Antibody Fv designs against bacterial ribonuclease H

The starting design was an antibody Fv, a pair of heavy-chain and light-chain variable domains, and the model found no settled way to seat it on its target. That target was a bacterial ribonuclease H, an enzyme that cuts the RNA strand of RNA–DNA hybrids. All structures and binding effects here were computed, not measured at the bench.

Target sequence: MMNIDIYTDGSCIGNPGPGGWAAIINVDGVEYEISGNEPDTTNNRMEMMAMIEALNWLKDRLDRLDNFNNAKITIYSDSNLIVKTLTDGWKRKANLDLWEKIDKVRGFANIRWVWVKAHANNKTNNRVDELAQKEARRLI

Starting design: VH: QVQLVQSGAEVKKPGASVKVSCKASGYTFTSHFLHWVRQAPGQGLEWMGRIYKNGDDTKYAPRLQDRVTMTRDTSTSTVYMELSSLRSEDTAVYYCARTEPAGMKYWGQGTTVTVSS VL: DVVMTQSPLSLPVTLGQPASISCKSSQSLLASNGFILVNWFQQRPGQSPRRLIYWNRNRDSGVPDRFSGSGSGTDFTLKISRVEAEDVGVYYCMQNLVQHSTFGQGTRLEIK

Predicted starting complex, target first:
């Protein structure tokens, strides 16, 4: 059984302001890093972008992932709002454009969404946070 | 060069509504928030709210949230601010502004709205 | 909401002398990423506001180096090392750490 663990984070300097997103994608112990930035955004939008880009990264590689049909896919995020919206069906009041994209991109697989505590002892979550912040700083 | 050009002055009666426009140029319109700030005569600056893209992350100042609506038209690169149930205290110059990288670097010329009976 | 409190509200200054404007926030403006999210604006009579300084210490292009920002936590200062006639106007601090940006009340700088 293949395990795919994805850590996502978004960062923003100000509300709104320059922002960055990152994801660390672990496919059966092999890590991949992806990241990007936007000049004027919010932390929530960057967290959602990280999820979208990570899932697009996987979707583009489906035919190259052995045993994907048996893969257990888990996305870890420190955003309680976003995770609860996905798991518990909370009302979507903002960022409707990005919610539409998430719904479209997540349809290729069964994904488990897990909340993690920000700035705790999870080394991978701390690394993805640092990557997102680095991307935001590249815009200044 | 970034430019924000606003609609002309308005005179309104109490209880009416006003809709002020702000046309943006010189950058990718959908890449940044637009903010509205107003200034009553002899008074300071008051942030009214912000809008992004098609209203996807719109926020309003709590004092105004029941009376203000911000919309945008991406095809014309224009943001609108509508303030309803006008009172004499709403007499002000209304500015649109854009951040870069933080704080409002680019400002429109201002639109004077006068509310009088 | 974060309250921004300026002092003094009126600041008469002799030409060529320094000026100092204080801004205090009701909560820390230090973001978790280390940025200090206070900005300073100048407004001349009849004009739109002009940004002078962003993120506490960064002067905008075209702003004279006699303008400087400093401070940390909740206490911030705009300094003008030598006031010139063109500096007459109202000065505002603003925070954008939280989603509802807020301005100080303004400080009117005049030449006495």
């Amino acid at each position: 059984m293949m395990n795919i663990d994805i850590y996502t984070d978004g960062s923003c300097i100000g509300n709104p302001g320059p922002g960055g997103w990152a994801a660390i994608i672990n496919v059966d112990g092999v890590e991949y890093e992806i990241s990007g930035n936007e000049p004027d955004t919010t932390n929530n939008r960057m967290e959602m972008m990280a999820m979208i880009e990570a899932l697009n990264w996987l979707k583009d590689r489906l035919d190259r992932l052995d045993n994907f049909n048996n893969a257990k896919i888990t996305i870890y995020s420190d955003s309680n709002l976003i995770v609860k919206t996905l798991t518990d069906g909370w009302k979507r009041k903002a960022n409707l454009d990005l919610w539409e994209k998430i719904d479209k991109v997540r349809g290729f697989a069964n994904i488990r969404w897990v909340w993690v505590k920000a700035h705790a002892n999870n080394k991978t979550n701390n690394r993805v946070d640092e990557l997102a912040q680095k991307e935001a700083r590249r815009l200044i | 060069q970034v430019q924000l050009v606003q609609s002309g002055a308005e005179v309104k009666k109490p209880g009416a509504s006003v809709k002020v426009s702000c046309k943006a140029s010189g950058y990718t319109f959908t890449s940044h928030f637009l903010h509205w700030v107003r200034q009553a005569p002899g008074q300071g600056l008051e942030w009214m709210g912000r809008i992004y893209k098609n209203g996807d992350d719109t926020k309003y100042a709590p004092r105004l949230q029941d009376r203000v609506t911000m919309t945008r038209d991406t095809s014309t690169s224009t943001v609108y601010m509508e303030l309803s149930s006008l009172r004499s205290e709403d007499t002000a110059v209304y500015y649109c502004a854009r951040t870069e990288p933080a704080g409002m670097k680019y400002w429109g010329q201002g639109t004077t709205v006068t509310v009088s009976s | 909401d974060v309250v921004m409190t300026q002092s003094p509200l009126s600041l008469p200054v002799t030409l060529g002398q320094p000026a100092s404007i204080s801004c205090k926030s009701s909560q820390s403006l230090l973001a978790s990423n280390g940025f200090i999210l206070v900005n300073w604006f100048q407004q001349r009579p009849g004009q739109s506001p002009r940004r002078l300084i962003y993120w506490n210490r960064n002067r905008d292009s075209g702003v004279p180096d006699r303008f400087s920002g400093s401070g940390s936590g909740t206490d911030f200062t705009l300094k003008i090392s030598r006031v010139e006639a063109e500096d007459v106007g109202v000065y505002y601090c603003m925070q954008n750490l939280v989603q509802h940006s807020t301005f100080g009340q303004g400080t009117r700088l005049e030449i006495k």

Residues are numbered sequentially along each chain, not by an antibody convention. Each new design was made from, and compared with, the best one so far, called the working design.

1. Heavy-chain His35→Asp + heavy-chain Asp56→Leu + light-chain Phe35→Asp came out behind the starting design in the prediction. The swaps put acids into the binding loops CDR-H1 and CDR-L1 and removed one from CDR-H2. Neither design had a dependable placement on the target, so no contact could explain the loss, and the starting design stayed as the working design.

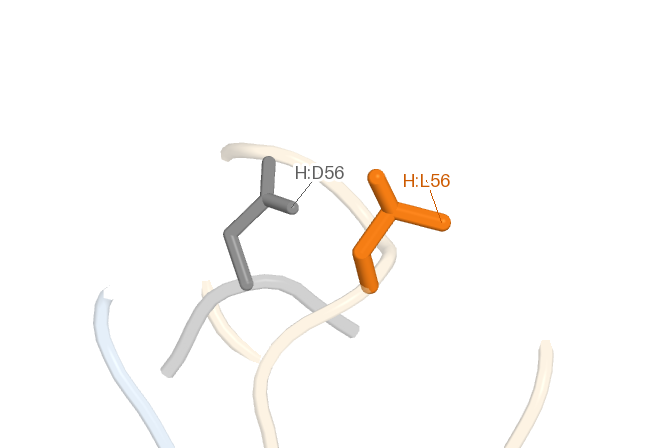
Heavy-chain Asp56→Leu, with the old binder laid onto the new pose, the old side chain gray and the new one orange; target residues, blue in close-ups, were too distant to draw. Dashes in these pictures mark polar contacts in a single prediction; the description keeps to bonds found in a majority of the models.

2. Heavy-chain Lys53→Arg was disfavored by the calculation. This CDR-H2 swap kept the positive charge but spread it over a larger, flatter group. The Fv still had no settled position, which left the cause unknown, and Lys53 was retained.

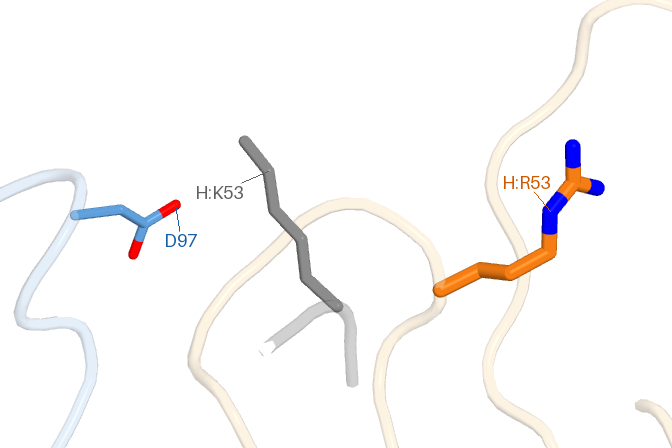
Heavy-chain Lys53→Arg, shown with target Asp97.

3. Heavy-chain Ser31→Lys scored above the working design and replaced it. The model now placed the Fv with confidence, and the new CDR-H1 lysine formed a salt bridge with Glu38 on a target strand. Lysine offers reach and a positive charge that serine lacks, so this pairing probably helped to fix one orientation.

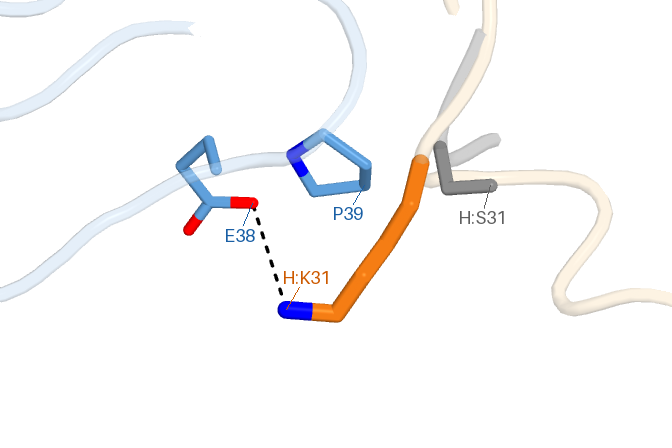
Heavy-chain Ser31→Lys, with target Glu38 and Pro39.

4. Light-chain Phe35→Thr made the design less likely to bind, by the model. The CDR-L1 phenylalanine had rested against target Ile13, Ile140 and the helical Arg137, and with threonine the placement became uncertain. A short side chain probably could not reach across this patch. The swap was dropped.

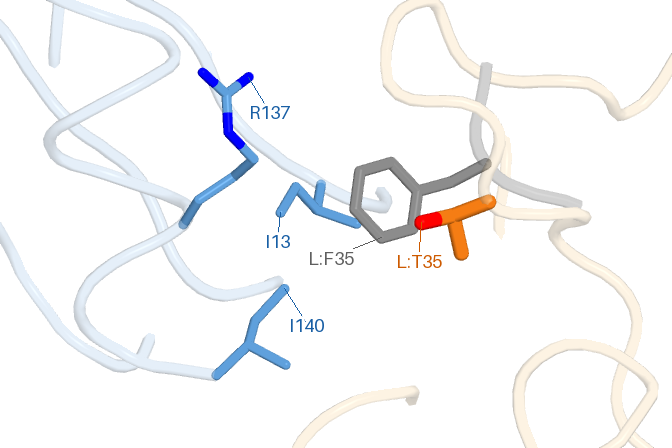
Light-chain Phe35→Thr, with target Ile13, Arg137 and Ile140.

5. Heavy-chain Tyr52→Trp + heavy-chain Asp56→Ser + light-chain Asn96→Leu came out far behind in the prediction. In CDR-H2, Tyr52 had leaned on target Arg45, while Asp56 had shared a backbone hydrogen bond with target Asn95 and lain against the like-charged target Asp97. In CDR-L3, Asn96 had hydrogen-bonded to the backbone of target Asn15 and Pro16. The new design had no reliable placement and was set aside. Leucine's lack of a polar group was a plausible cause, but the swaps could not be judged separately.

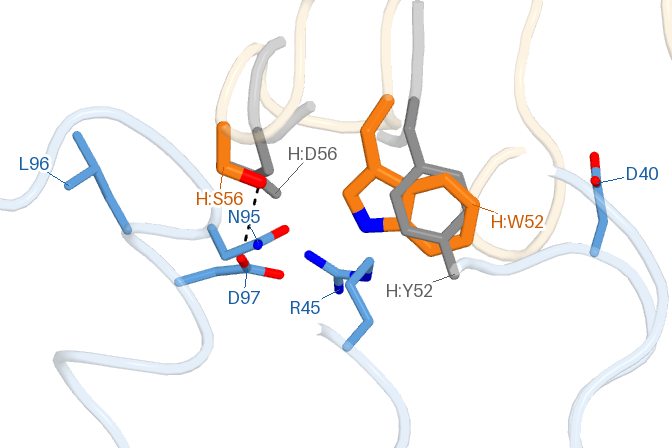
Heavy-chain Asp56→Ser and Tyr52→Trp, with target Asp40, Arg45, Asn95, Leu96 and Asp97.

6. Heavy-chain Tyr52→Trp + Asp56→Lys + Pro101→Val scored below the working design. Besides the CDR-H2 contacts just described, this altered the CDR-H3 proline that had nestled against target Pro18. A lysine near target Asp97 might have relieved charge repulsion, yet the model could no longer position the Fv. The bulky tryptophan, shared with design 5, was a suspect, although it was never tested alone. None of the swaps was kept.

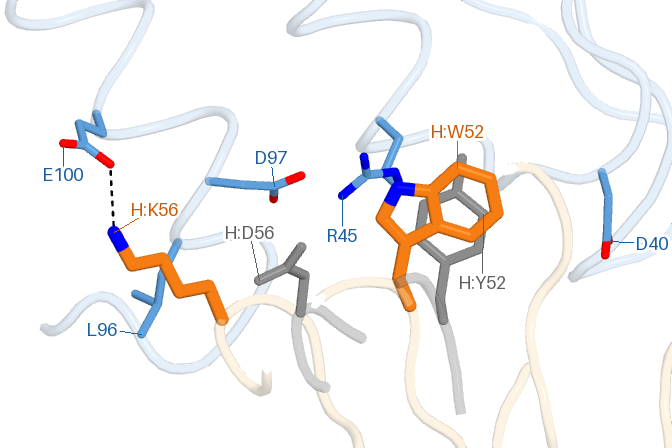
Heavy-chain Asp56→Lys and Tyr52→Trp, with target Asp40, Arg45, Leu96, Asp97 and Glu100.

7. Heavy-chain Thr99→Arg came out about level with the working design in the prediction. The CDR-H3 threonine had touched target Asp40. Arginine formed a salt bridge with that residue, lay along target Pro16 and Gly17, and hydrogen-bonded to the backbone of target Pro39. Elsewhere, heavy-chain Asp56 gained contacts with target Leu96 and Asp97, while heavy-chain Arg50 lost its bond to the target Asn15 backbone. The cost of burying a large charged group may have cancelled the added contacts. Thr99 stayed.

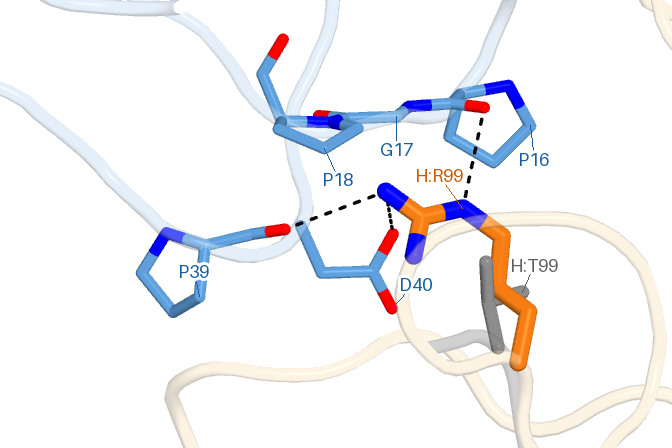
Heavy-chain Thr99→Arg, with target Pro16, Gly17, Pro18, Pro39 and Asp40.

8. Light-chain Asn96→Trp was strongly disfavored by the calculation. Asparagine had held the target loop closely, backbone to backbone with Asn15 and through a hydrogen bond to the Pro16 backbone. With tryptophan, no definite complex emerged. Together with design 5, this suggested that the position suited a small polar side chain better than a greasy or bulky one, and Asn96 remained.

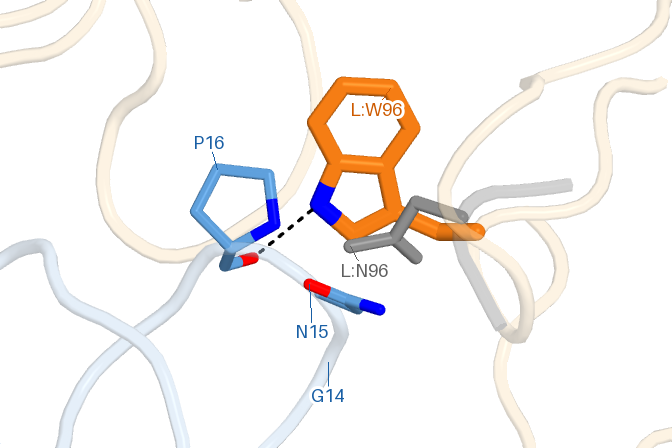
Light-chain Asn96→Trp, with target Gly14, Asn15 and Pro16.

9. With heavy-chain Asp57→Tyr + light-chain Leu37→Tyr, the design scored far below the working design. Asp57 in CDR-H2 had only grazed target Thr42, Arg45 and Asn95, and Leu37 in CDR-L1 had sat against target Gly14. Contact with a glycine means a close approach to the backbone, so there may have been no room for a ring, though either tyrosine could have been responsible. The design lost its clear placement and was discarded.

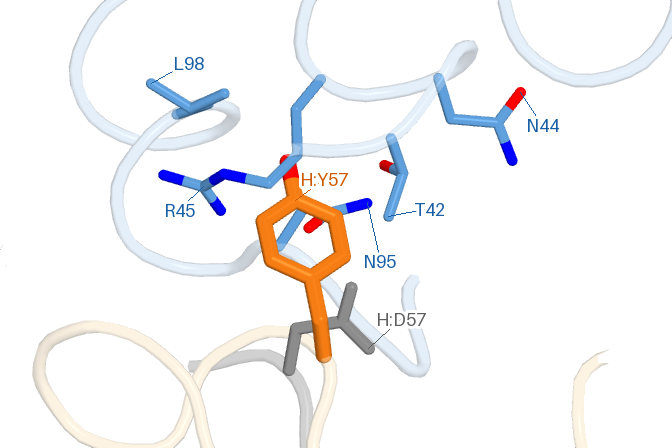
Heavy-chain Asp57→Tyr, with the variant laid onto the earlier design's pose beside target Thr42, Asn44, Arg45, Asn95 and Leu98.

10. Light-chain Val98→Ala was favored by the calculation and entered the working design. Valine and alanine alike only brushed target Asn15 from CDR-L3, so the contacts did not explain the gain.

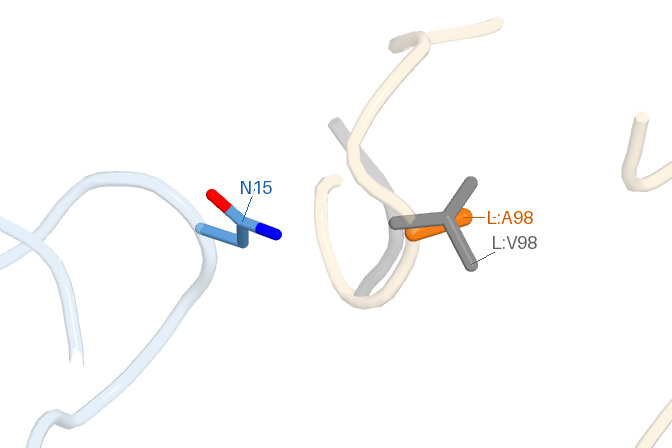
Light-chain Val98→Ala, with target Asn15.

11. Light-chain Ala31→Asn + Phe35→Glu + Gln99→Glu came out ahead in the prediction, and all were carried forward. In CDR-L1, Ala31 had made no lasting contact, whereas asparagine hydrogen-bonded to the backbone of target Cys12. Glu35 gave up the ring's contact with target Ile140 but stayed against target Ile13 and formed a salt bridge with target Arg137. Position 99 in CDR-L3 merely skimmed target Asn15 before and after. Light-chain Asn33 moved its hydrogen bond from target Cys12 to Ser11 and settled against Ile13, while heavy-chain His32 lost contact with target Pro39. Glutamate plausibly had the reach that threonine lacked in design 4, but no single swap could take the credit.

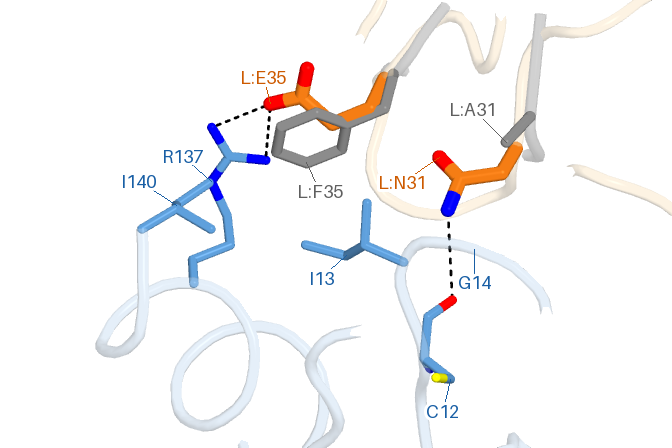
Light-chain Phe35→Glu and Ala31→Asn, with target Cys12, Ile13, Gly14, Arg137 and Ile140.

12. Light-chain Ser101→Tyr left the design less likely to bind, by the model. The CDR-L3 serine had no consistent contact with the target. Tyrosine pressed against target Asn15 and Pro16, and heavy-chain Arg50 lost its hydrogen bonds to Asn15. The ring may have crowded a loop that was already well enclosed. Ser101 was kept.

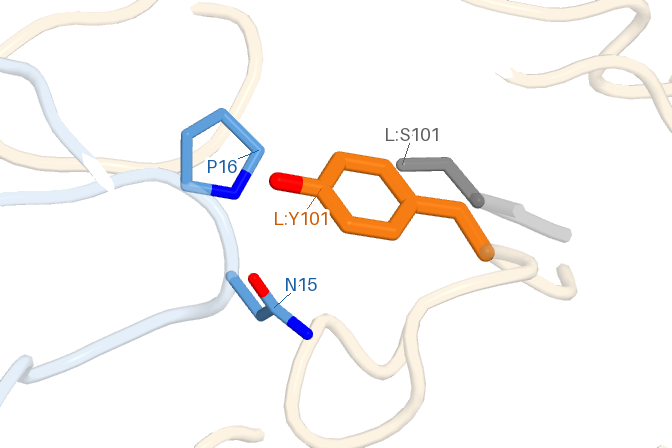
Light-chain Ser101→Tyr, with target Asn15 and Pro16.

13. Heavy-chain His32→Tyr + Arg50→Leu scored above the working design and took its place. In CDR-H1, tyrosine lost the histidine's hydrogen bond to target Asp40 but covered target Pro39 as well as Asp40. In CDR-H2, leucine kept the arginine's contact with target Pro16 without its hydrogen bonds to target Asn15, so those bonds appeared dispensable. Heavy-chain Lys53 left its salt bridge with target Asp97 and its like-charged neighbor, target Arg45, to pair with target Glu38 and the Asp40 backbone. Heavy-chain Asn54 gained a hydrogen bond to target Arg45, and heavy-chain Asp56 lost its backbone bond to target Asn95. Nonpolar contact with the prolines or the rearranged charges could have helped, and the swaps were not tested apart.

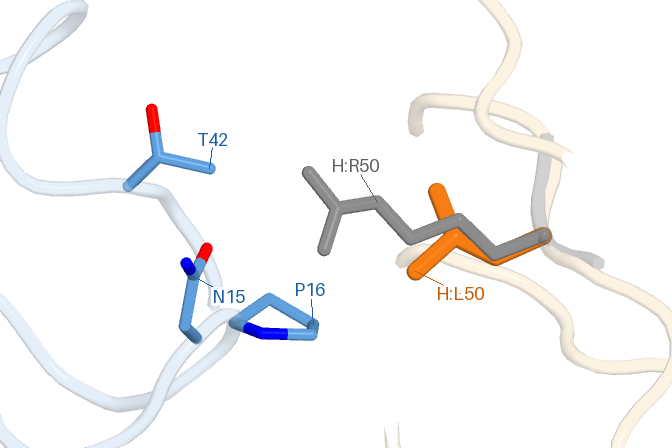
Heavy-chain Arg50→Leu, with target Asn15, Pro16 and Thr42.

14. Heavy-chain Phe33→Lys fell far behind in the prediction. The CDR-H1 ring had bridged two target loops, touching Pro16 on one and Asp40, Thr41 and Thr42 on the other, while its backbone hydrogen-bonded to Asp40. With lysine, the model could not seat the Fv reliably. A flexible, charged chain was probably a poor substitute for a flat ring at so central a site, and Phe33 stayed.

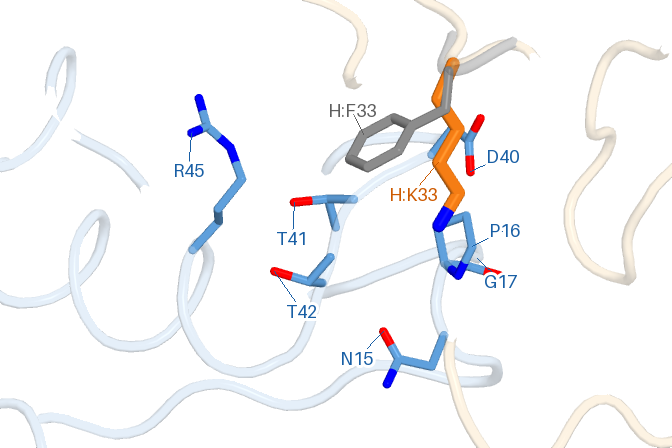
Heavy-chain Phe33→Lys, with the variant laid onto the earlier design's pose near target Pro16, Asp40, Thr41, Thr42 and Arg45.

15. Light-chain Asn33→Lys was disfavored by the calculation. The CDR-L1 asparagine had hydrogen-bonded to target Ser11 and fitted against target Ile13 and Gln133. Lysine kept the Gln133 contact and formed a salt bridge with target Asp129, but let go of Ser11 and Ile13. The charge pair apparently did not repay the loss of that close fit, and the swap was not adopted.

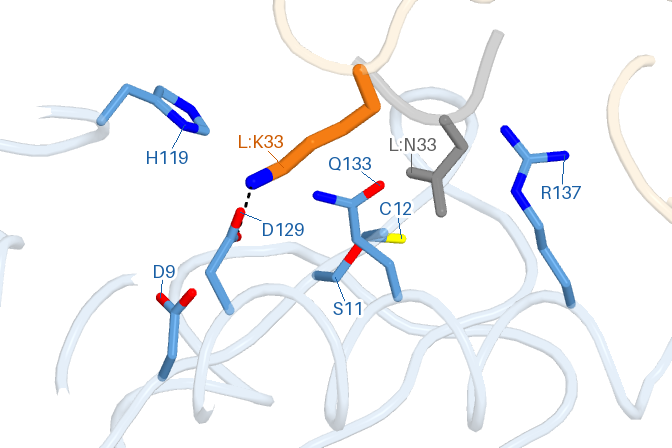
Light-chain Asn33→Lys, with target Ser11, Cys12, Asp129, Gln133 and Arg137.

Design 13 was the best overall, and came out far ahead of the starting design in the prediction. It carried heavy-chain Ser31→Lys + His32→Tyr + Arg50→Leu and light-chain Ala31→Asn + Phe35→Glu + Val98→Ala + Gln99→Glu, and its interface was modelled with confidence.

Final design: VH: QVQLVQSGAEVKKPGASVKVSCKASGYTFTKYFLHWVRQAPGQGLEWMGLIYKNGDDTKYAPRLQDRVTMTRDTSTSTVYMELSSLRSEDTAVYYCARTEPAGMKYWGQGTTVTVSS VL: DVVMTQSPLSLPVTLGQPASISCKSSQSLLNSNGEILVNWFQQRPGQSPRRLIYWNRNRDSGVPDRFSGSGSGTDFTLKISRVEAEDVGVYYCMQNLAEHSTFGQGTRLEIK

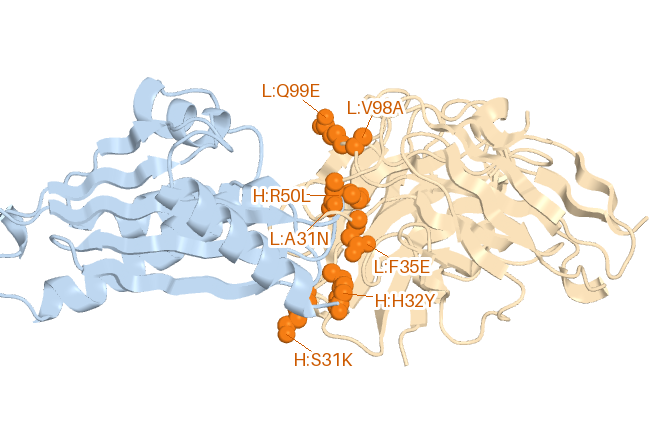
The whole final complex, with the target pale blue, the binder pale orange and the side chains that differ from the start as orange spheres.

The predictions favored a binder that enclosed the target loop from Ile13 to Pro18 and spanned across to the loop from Pro39 to Thr42. An aromatic ring at heavy-chain Phe33 joined these loops, and the small, polar light-chain Asn96 held the backbone of target Asn15 and Pro16. Rings and nonpolar side chains covered the surrounding surface. Heavy-chain His35 and Leu50 met target Pro16, heavy-chain Tyr32 met target Pro39, and heavy-chain Pro101 met target Pro18. Light-chain Leu37 and Trp55 lay against target Ile13.

Around this core, the favored design offered complementary charges and compact hydrogen-bonding groups. A lysine faced target Glu38, first heavy-chain Lys31 and in the final complex heavy-chain Lys53. The long acidic side chain of light-chain Glu35 paired with target Arg137. Light-chain Asn33 bonded to target Ser11 and heavy-chain Thr99 to target Asp40, while heavy-chain Tyr52 and Asn54 engaged target Arg45.

The calculations argued most strongly against lysine at heavy-chain 33, bulk at light-chain 96, and tyrosines placed together at heavy-chain 57 and light-chain 37. They also disfavored a short side chain at light-chain 35, tyrosine at light-chain 101 and lysine at light-chain 33. An added contact or salt bridge was not in itself enough to improve predicted binding.